Shaping a nanobody against 8-oxo-dGTP diphosphatase

How does a binder satisfy a surface where aromatic and aliphatic side chains lie among acids, lysines and exposed backbone? Covering the oily parts is favorable, but polar groups that lose their water need new partners. That is the problem posed by this 8-oxo-dGTP diphosphatase from unclassified Candidatus Omnitrophota. All structures and binding outcomes here are computed, not measured.

Target sequence: MTEEAGVVPCGVGVIRREREFLIAQRCAEDTFAHFWEFPGGKKNPGESFEECVARELKEELGIEVRVREKLMDIRKVLDNKIIWLNFYLCEHLSGEPRAIECQNVRWVDVRALKNYAFPPANEIVIDRLIETYA

Starting nanobody: QVQLQESGGGLVQAGGSLRLSCAASGSLSDFDLAGWYRQAPGKEREFVAGITSRGLTHYADSVKGRFTISRDNDTVYLQMNSLKPEDTAVYYCAAARFAFRGVGLDLRYWGQGTQVTVSS

Structure prediction before any mutation:
Amino acid sequence: MTEEAGVVPCGVGVIRREREFLIAQRCAEDTFAHFWEFPGGKKNPGESFEECVARELKEELGIEVRVREKLMDIRKVLDNKIIWLNFYLCEHLSGEPRAIECQNVRWVDVRALKNYAFPPANEIVIDRLIETYA
Amino acid sequence: QVQLQESGGGLVQAGGSLRLSCAASGSLSDFDLAGWYRQAPGKEREFVAGITSRGLTHYADSVKGRFTISRDNDTVYLQMNSLKPEDTAVYYCAAARFAFRGVGLDLRYWGQGTQVTVSS
Repeated sequence: MTEEAGVVPCGVGVIRREREFLIAQRCAEDTFAHFWEFPGGKKNPGESFEECVARELKEELGIEVRVREKLMDIRKVLDNKIIWLNFYLCEHLSGEPRAIECQNVRWVDVRALKNYAFPPANEIVIDRLIETYA
Repeated sequence: QVQLQESGGGLVQAGGSLRLSCAASGSLSDFDLAGWYRQAPGKEREFVAGITSRGLTHYADSVKGRFTISRDNDTVYLQMNSLKPEDTAVYYCAAARFAFRGVGLDLRYWGQGTQVTVSS
């Protein structure tokens, strides 16, 4: 197809508390529901990536965060679209994390992140986190 | 577009073994996740086992220790040991080219299913 490739910008929160990171288990209704990921979602038009991340984390987990620096971005090129994942380091400010839009949530020590099954894009981020915070 | 076709189902006595195969019409190396689901009569489809493109695996609690998922270039396998009557179901192969919450649902592919029947 000669259709123009669409870019789907996404904000992803890498939420840190000391040496622990908050991870979410995919929704029970989703395919591959037992796999884990860093929480986030699609960016709305007119909002920044930082605003997207803060909004998604409040919606999905019920928490307030301070969005810090961008850690990296990853582009997954698919047939007629590019999924553009933008990972931001976040600090947990308030609110007890709850599994509002996911199956489970868990604080996990940086050294234990590799014990969880993540989609490959998250594995790249995890390697970076181990290098930085382990 | 990738097509998935399951094989290897059948009738087996409790305690027995079966090996399911899922052949893809193309390479599975471009798929983030591949796996198996099952649906028993009167129940909703449930996750059984999954494997990432890097070989990391995850299993439903009900099959952990009895089932083993594996893959090669274009095929996903499910080795099912110590089968129980409650494992009776139609088993579906599934694959996702990309998985991220709320994105990529249209990028998931399903096979037609293969019947597994475990007699007591």

Numbering is sequential along each chain, with no antibody scheme. Each design modifies the template, the best nanobody so far.

1. What do Arg97Leu and Phe100Arg do in CDR3? Together they are predicted to be neutral, so the template stands. Leu97 rests against target Lys76 and Leu78, where arginine made only glancing contact. Arg100 gives up most of phenylalanine's pocket, formed by target Cys10, Val12, Gly40, Gly41 and Leu85, but makes a salt bridge to target Glu37. Gains and losses may cancel.

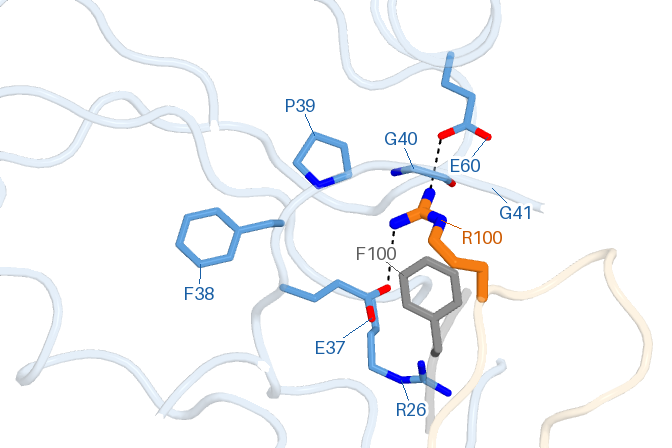
Phe100Arg near target Glu37, Gly40 and Gly41, with the old side chain gray, the new one orange and target residues blue. The close-ups each come from a single predicted structure, whose polar contacts are dashed; the text counts only contacts that most of the models share.

2. How about Asp32Asn and Leu33Arg in CDR1, with Ala94Val in CDR3? Predicted affinity decreases sharply, and no reliable binding geometry emerges. In the template, Asp32 pairs with target Lys76, Leu33 lies against target Phe32 and Phe35, and Ala94 grazes that same Phe32. Removing a salt bridge while putting charge on an aromatic patch is a plausible cause.

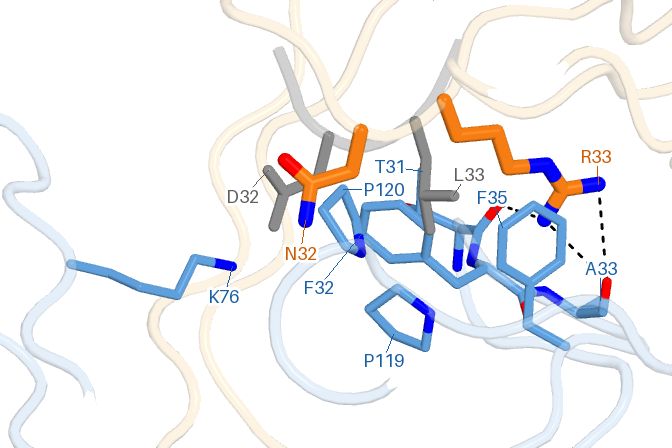
Leu33Arg and Asp32Asn with target Phe32, Phe35, Lys76 and Pro120.

3. What if CDR1 takes Asp32Ala and Ala34Lys? The predicted effect is negative, and the nanobody's placement is uncertain. Alanine cannot keep the salt bridge to target Lys76, while lysine brings length and charge to a position that only brushed target Phe32. Either could be responsible.

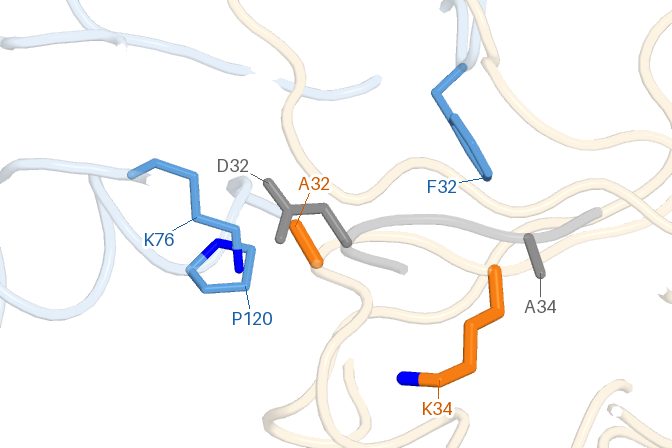
Asp32Ala and Ala34Lys with target Phe32, Lys76 and Pro120.

4. What follows from Gly102Lys and Leu105Ser in CDR3? Predicted affinity increases, and both enter the template. Neither original residue has a stable target contact, nor does Ser105, and Lys102 merely skims target Cys27. Elsewhere, backbone hydrogen bonds appear from binder Arg97 to target Lys76 and from binder Arg101 to target Glu37, suggesting an indirect effect on loop shape.

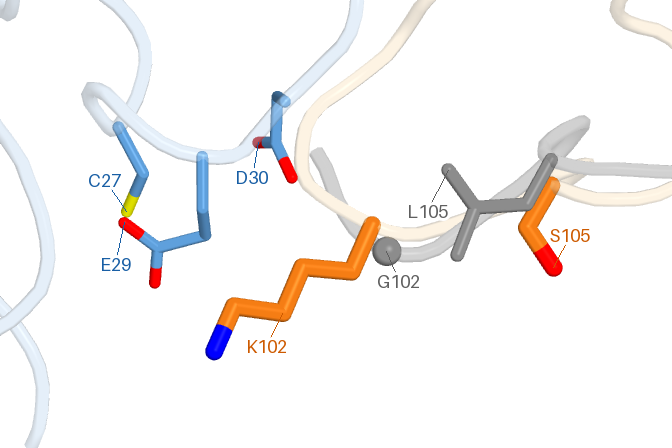
Gly102Lys and Leu105Ser with target Cys27, Glu29 and Asp30.

5. And Lys102Gly with Asp106Trp in the same loop? This pair is predicted to be deleterious. The restored glycine makes a backbone hydrogen bond to target Lys42, but Trp106 only leans on target Lys81, where aspartate formed a salt bridge. Binder Arg97 also loses its bond to target Lys76. The lost polar contacts may outweigh the gains.

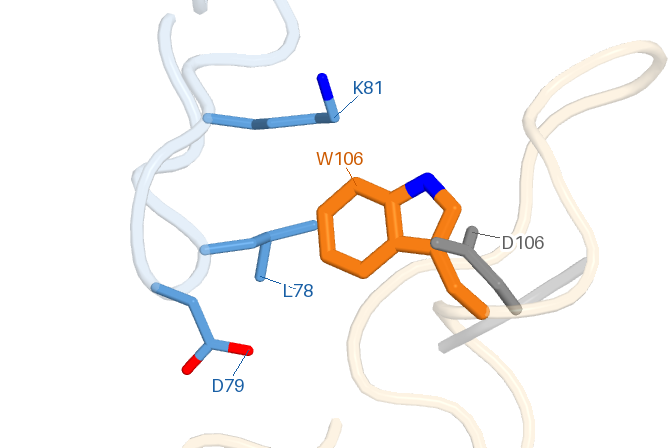
Asp106Trp with target Leu78, Asp79 and Lys81.

6. What happens with Ala34Tyr, Leu56Ser and Arg97Gln, one in each CDR? The predicted effect is positive, and all three are carried forward. Ser56 hydrogen bonds to target Glu123, which leucine simply lay against, and binder Thr52 now does likewise. Hydroxyls plausibly suit this carboxylate better than hydrocarbon does. Gln97 trades a salt bridge with target Asp79 for a hydrogen bond to the backbone of target Val77. Tyr34 has no lasting target contact. No substitution can be credited alone.

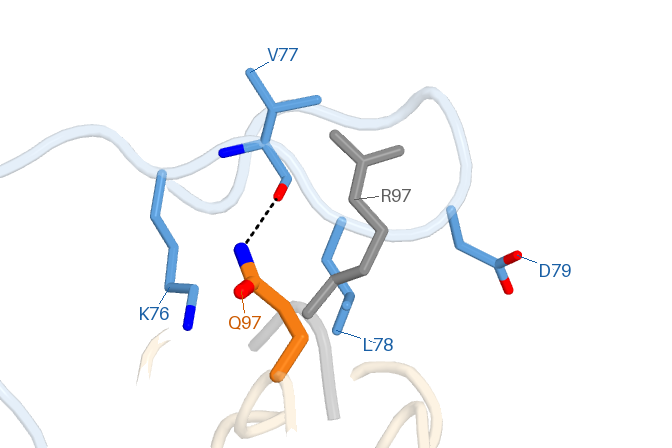
Arg97Gln with target Lys76, Val77, Leu78 and Asp79.

7. How do Thr52Ala and Ser56Val fare in CDR2? Predicted affinity decreases. Both hydroxyls disappear, along with their hydrogen bonds to target Glu123, and the nonpolar replacements scarcely reach the surface. This supports the idea that the acid prefers hydrogen bond donors.

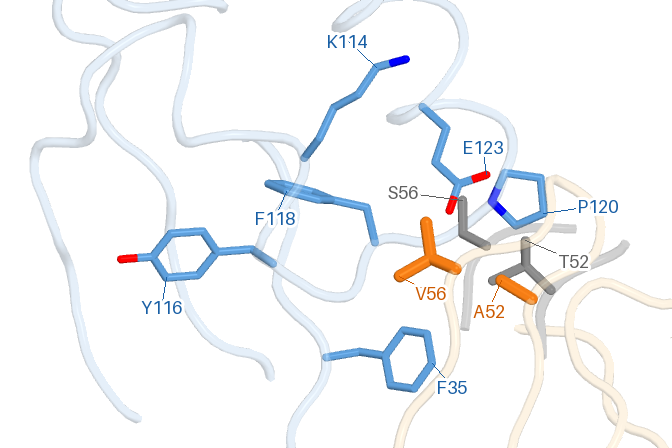
Thr52Ala and Ser56Val with target Tyr116, Phe118 and Glu123.

8. What does Ala99Val do alone in CDR3? It is predicted to be deleterious. Valine presses against target Leu78, which alanine only grazed, but binder Leu107 loses that same partner and binder Val103 leaves target Lys42. Although binder Lys102 gains a salt bridge to target Glu56, the branched side chain seems to disturb its neighbors' packing.

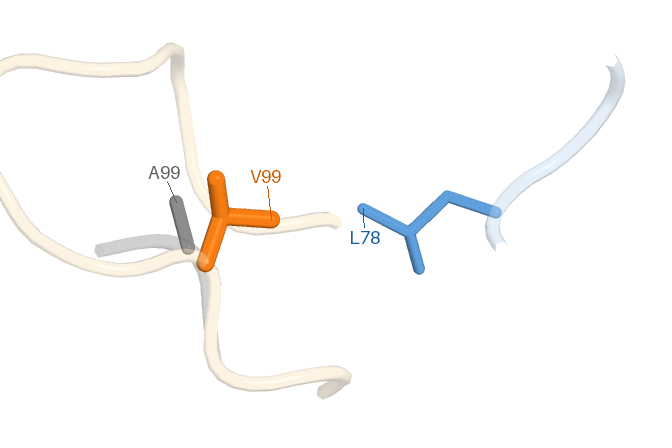
Ala99Val beside target Leu78.

9. What of Ser56Arg in CDR2 with Phe98Ser and Phe100Leu in CDR3? The predicted effect is negative. Arg56 exchanges the hydrogen bond to target Glu123 for a salt bridge to target Asp127, and Leu100 keeps phenylalanine's pocket partners. Ser98 hydrogen bonds to target Arg26 but surrenders the ring's contacts with target Phe32, Phe35, Pro119 and Pro120. That lost burial is a likely contributor.

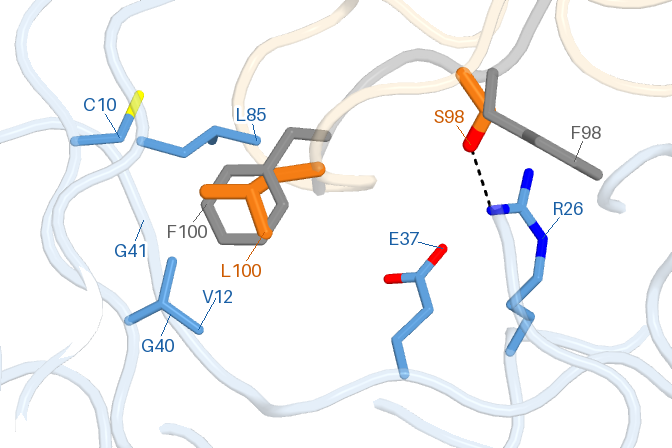
Phe100Leu and Phe98Ser with target Cys10, Val12, Arg26 and Leu85.

10. Where do Ser53Lys in CDR2 and Ala94Leu and Phe98Pro in CDR3 lead? Predicted affinity decreases. Position 53 stays peripheral, and Leu94 gains contact with target Phe32. Pro98 retains target Phe32 and Pro119 but loses Phe35 and Pro120. Binder Val103 and Leu107 also part from target Ile83 and Leu78, so the loop may fit less closely.

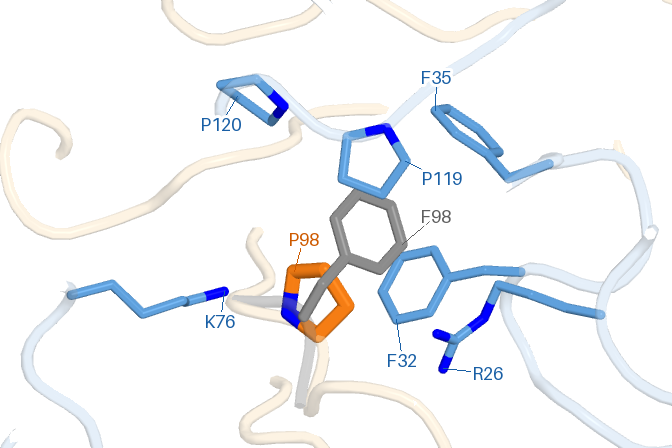
Phe98Pro with target Phe32, Phe35, Pro119 and Pro120.

11. What comes of Ala96Thr, near the base of CDR3? It is predicted to be beneficial and joins the template. Threonine sits on target Phe32 as alanine did, so the local contact explains little. Binder Asp30 and Gln97 gain backbone hydrogen bonds to target Lys76, binder His58 meets target Phe35, and binder Phe98 switches to target Lys76, Leu78, Ile83 and Leu85. The larger side chain may reseat the loops.

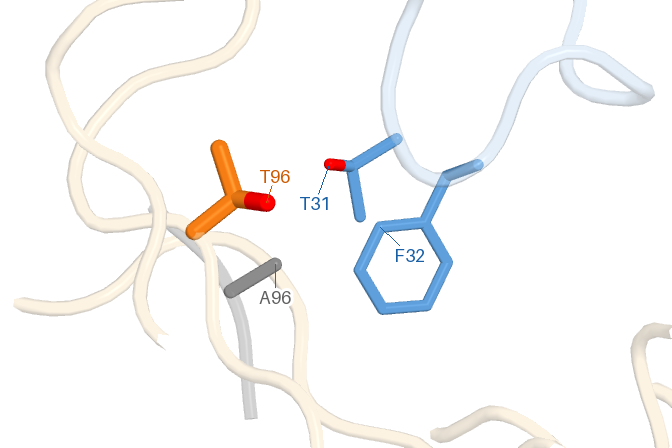
Ala96Thr beside target Thr31 and Phe32.

12. How does CDR3 respond to Phe100Trp and Arg101Lys? The predicted effect is negative. Trp100 keeps the pocket contacts and adds a hydrogen bond to the backbone of target Phe38. Lys101 still pairs with target Glu60, but lacks arginine's salt bridge to target Glu37 and its contact with target Pro39. Arginine's broad charged group may span the acids better, or tryptophan may crowd the pocket.

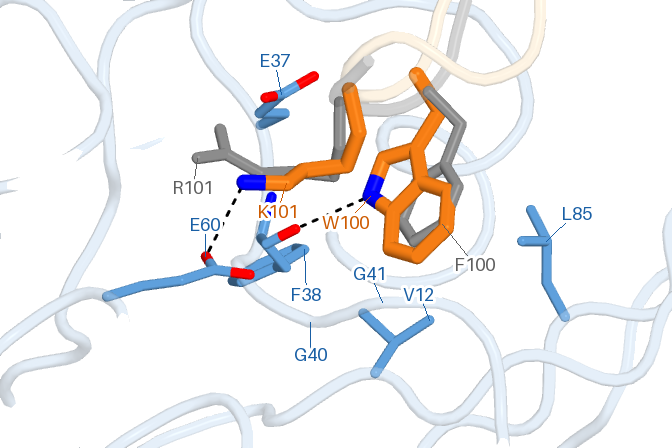
Phe100Trp and Arg101Lys with target Glu37, Phe38, Glu60 and Leu85.

13. What if the three CDRs take Asp32Ile, Arg54Met and Leu107Thr? The design is predicted to be strongly deleterious, with no trustworthy model of the complex. In the template, Asp32 pairs with target Lys76, Arg54 pairs with target Glu123 and Asp127, and Leu107 covers target Leu78. Removing both charges and shortening the leucine probably weakens several anchors at once.

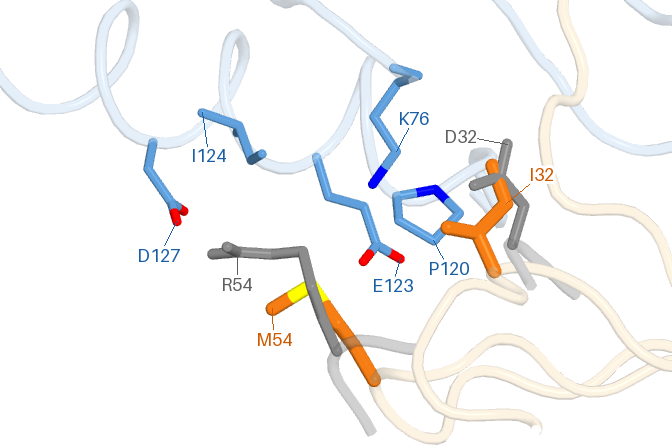
Arg54Met and Asp32Ile with target Lys76, Glu123 and Asp127.

14. What do Phe98Tyr, Phe100Ser and Arg108Ile bring to CDR3? Predicted affinity decreases greatly, and the nanobody shifts on the target. Tyr98 leaves target Lys76, Leu78 and Ile83 and hydrogen bonds to target Glu37. Ser100 hardly touches the pocket that phenylalanine filled, and Ile108 loses arginine's bond to the backbone of target Glu29. The underfilled pocket may be part of the cost.

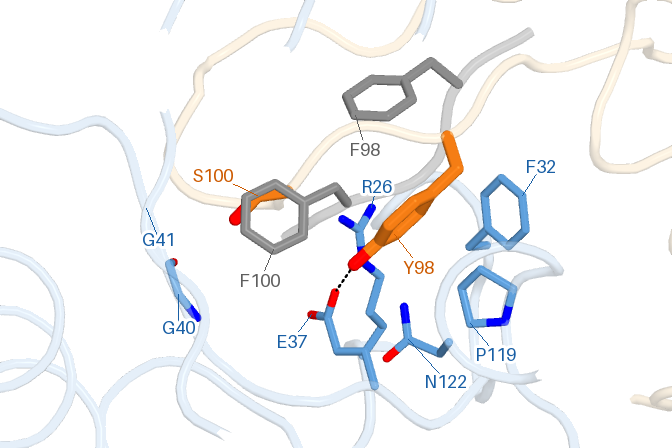
Phe98Tyr and Phe100Ser with target Arg26, Glu37, Gly40 and Gly41.

15. And Ala94Pro, Phe98Tyr and Arg101Lys in that loop? The predicted effect is strongly negative. Pro94 loses alanine's faint contacts, and Tyr98 again leaves its hydrophobic partners to bond with target Glu37. Lys101 keeps the salt bridge to target Glu60 but loses arginine's hold on Glu37. Tyrosine features in both this design and the previous one, which casts suspicion on its hydroxyl without isolating it.

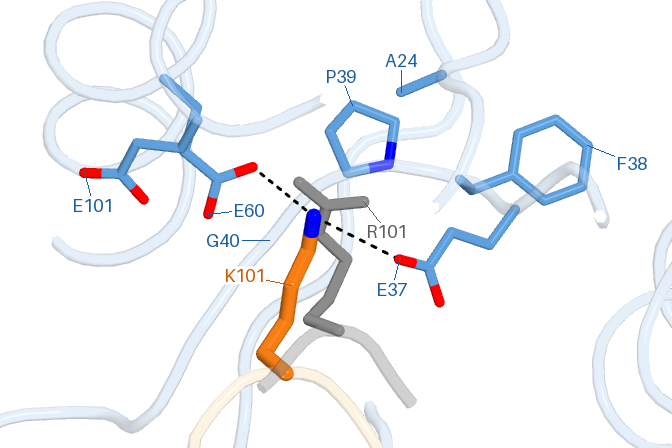
Arg101Lys with target Glu37, Pro39, Gly40 and Glu60.

The best overall is design 11, with predicted affinity far above that of the start. It carries Ala34Tyr, Leu56Ser, Ala96Thr, Arg97Gln, Gly102Lys and Leu105Ser.

Final nanobody: QVQLQESGGGLVQAGGSLRLSCAASGSLSDFDLYGWYRQAPGKEREFVAGITSRGSTHYADSVKGRFTISRDNDTVYLQMNSLKPEDTAVYYCAATQFAFRKVGSDLRYWGQGTQVTVSS

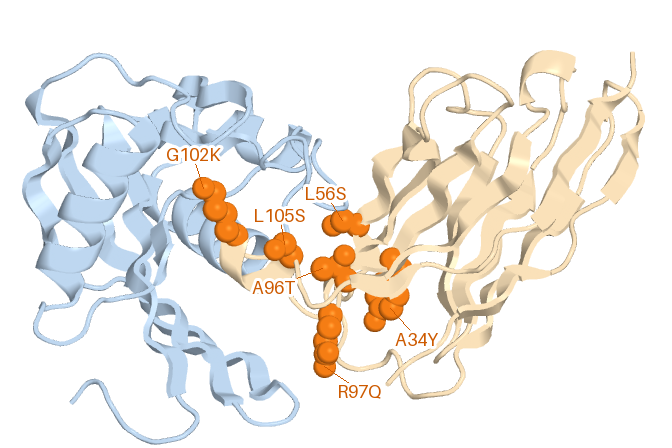
The whole final complex, with the target pale blue, the binder pale orange and side chains that differ from the start as orange spheres.

So what does this target want? The predictions favor a hydrophobic core: binder Phe98 against target Leu78, Ile83 and Leu85, binder Phe100 in the pocket by target Cys10 and Val12, and binder Leu33 and Thr96 on target Phe32. Around it they favor matched polar partners: binder Asp32 for target Lys76, binder Arg101 for target Glu37 and Glu60, and binder Arg54 plus hydroxyls at 52 and 56 for target Glu123.

They disfavor valine at binder position 99, and designs that strip those charges or hydroxyls or replace Phe98. At binder position 100, only arginine, which finds an acid to pair with, appears in a design with no predicted loss. Most of these preferences are inferred from combined substitutions; only positions 96 and 99 are tested alone. Throughout, a new contact has to be weighed against those it displaces.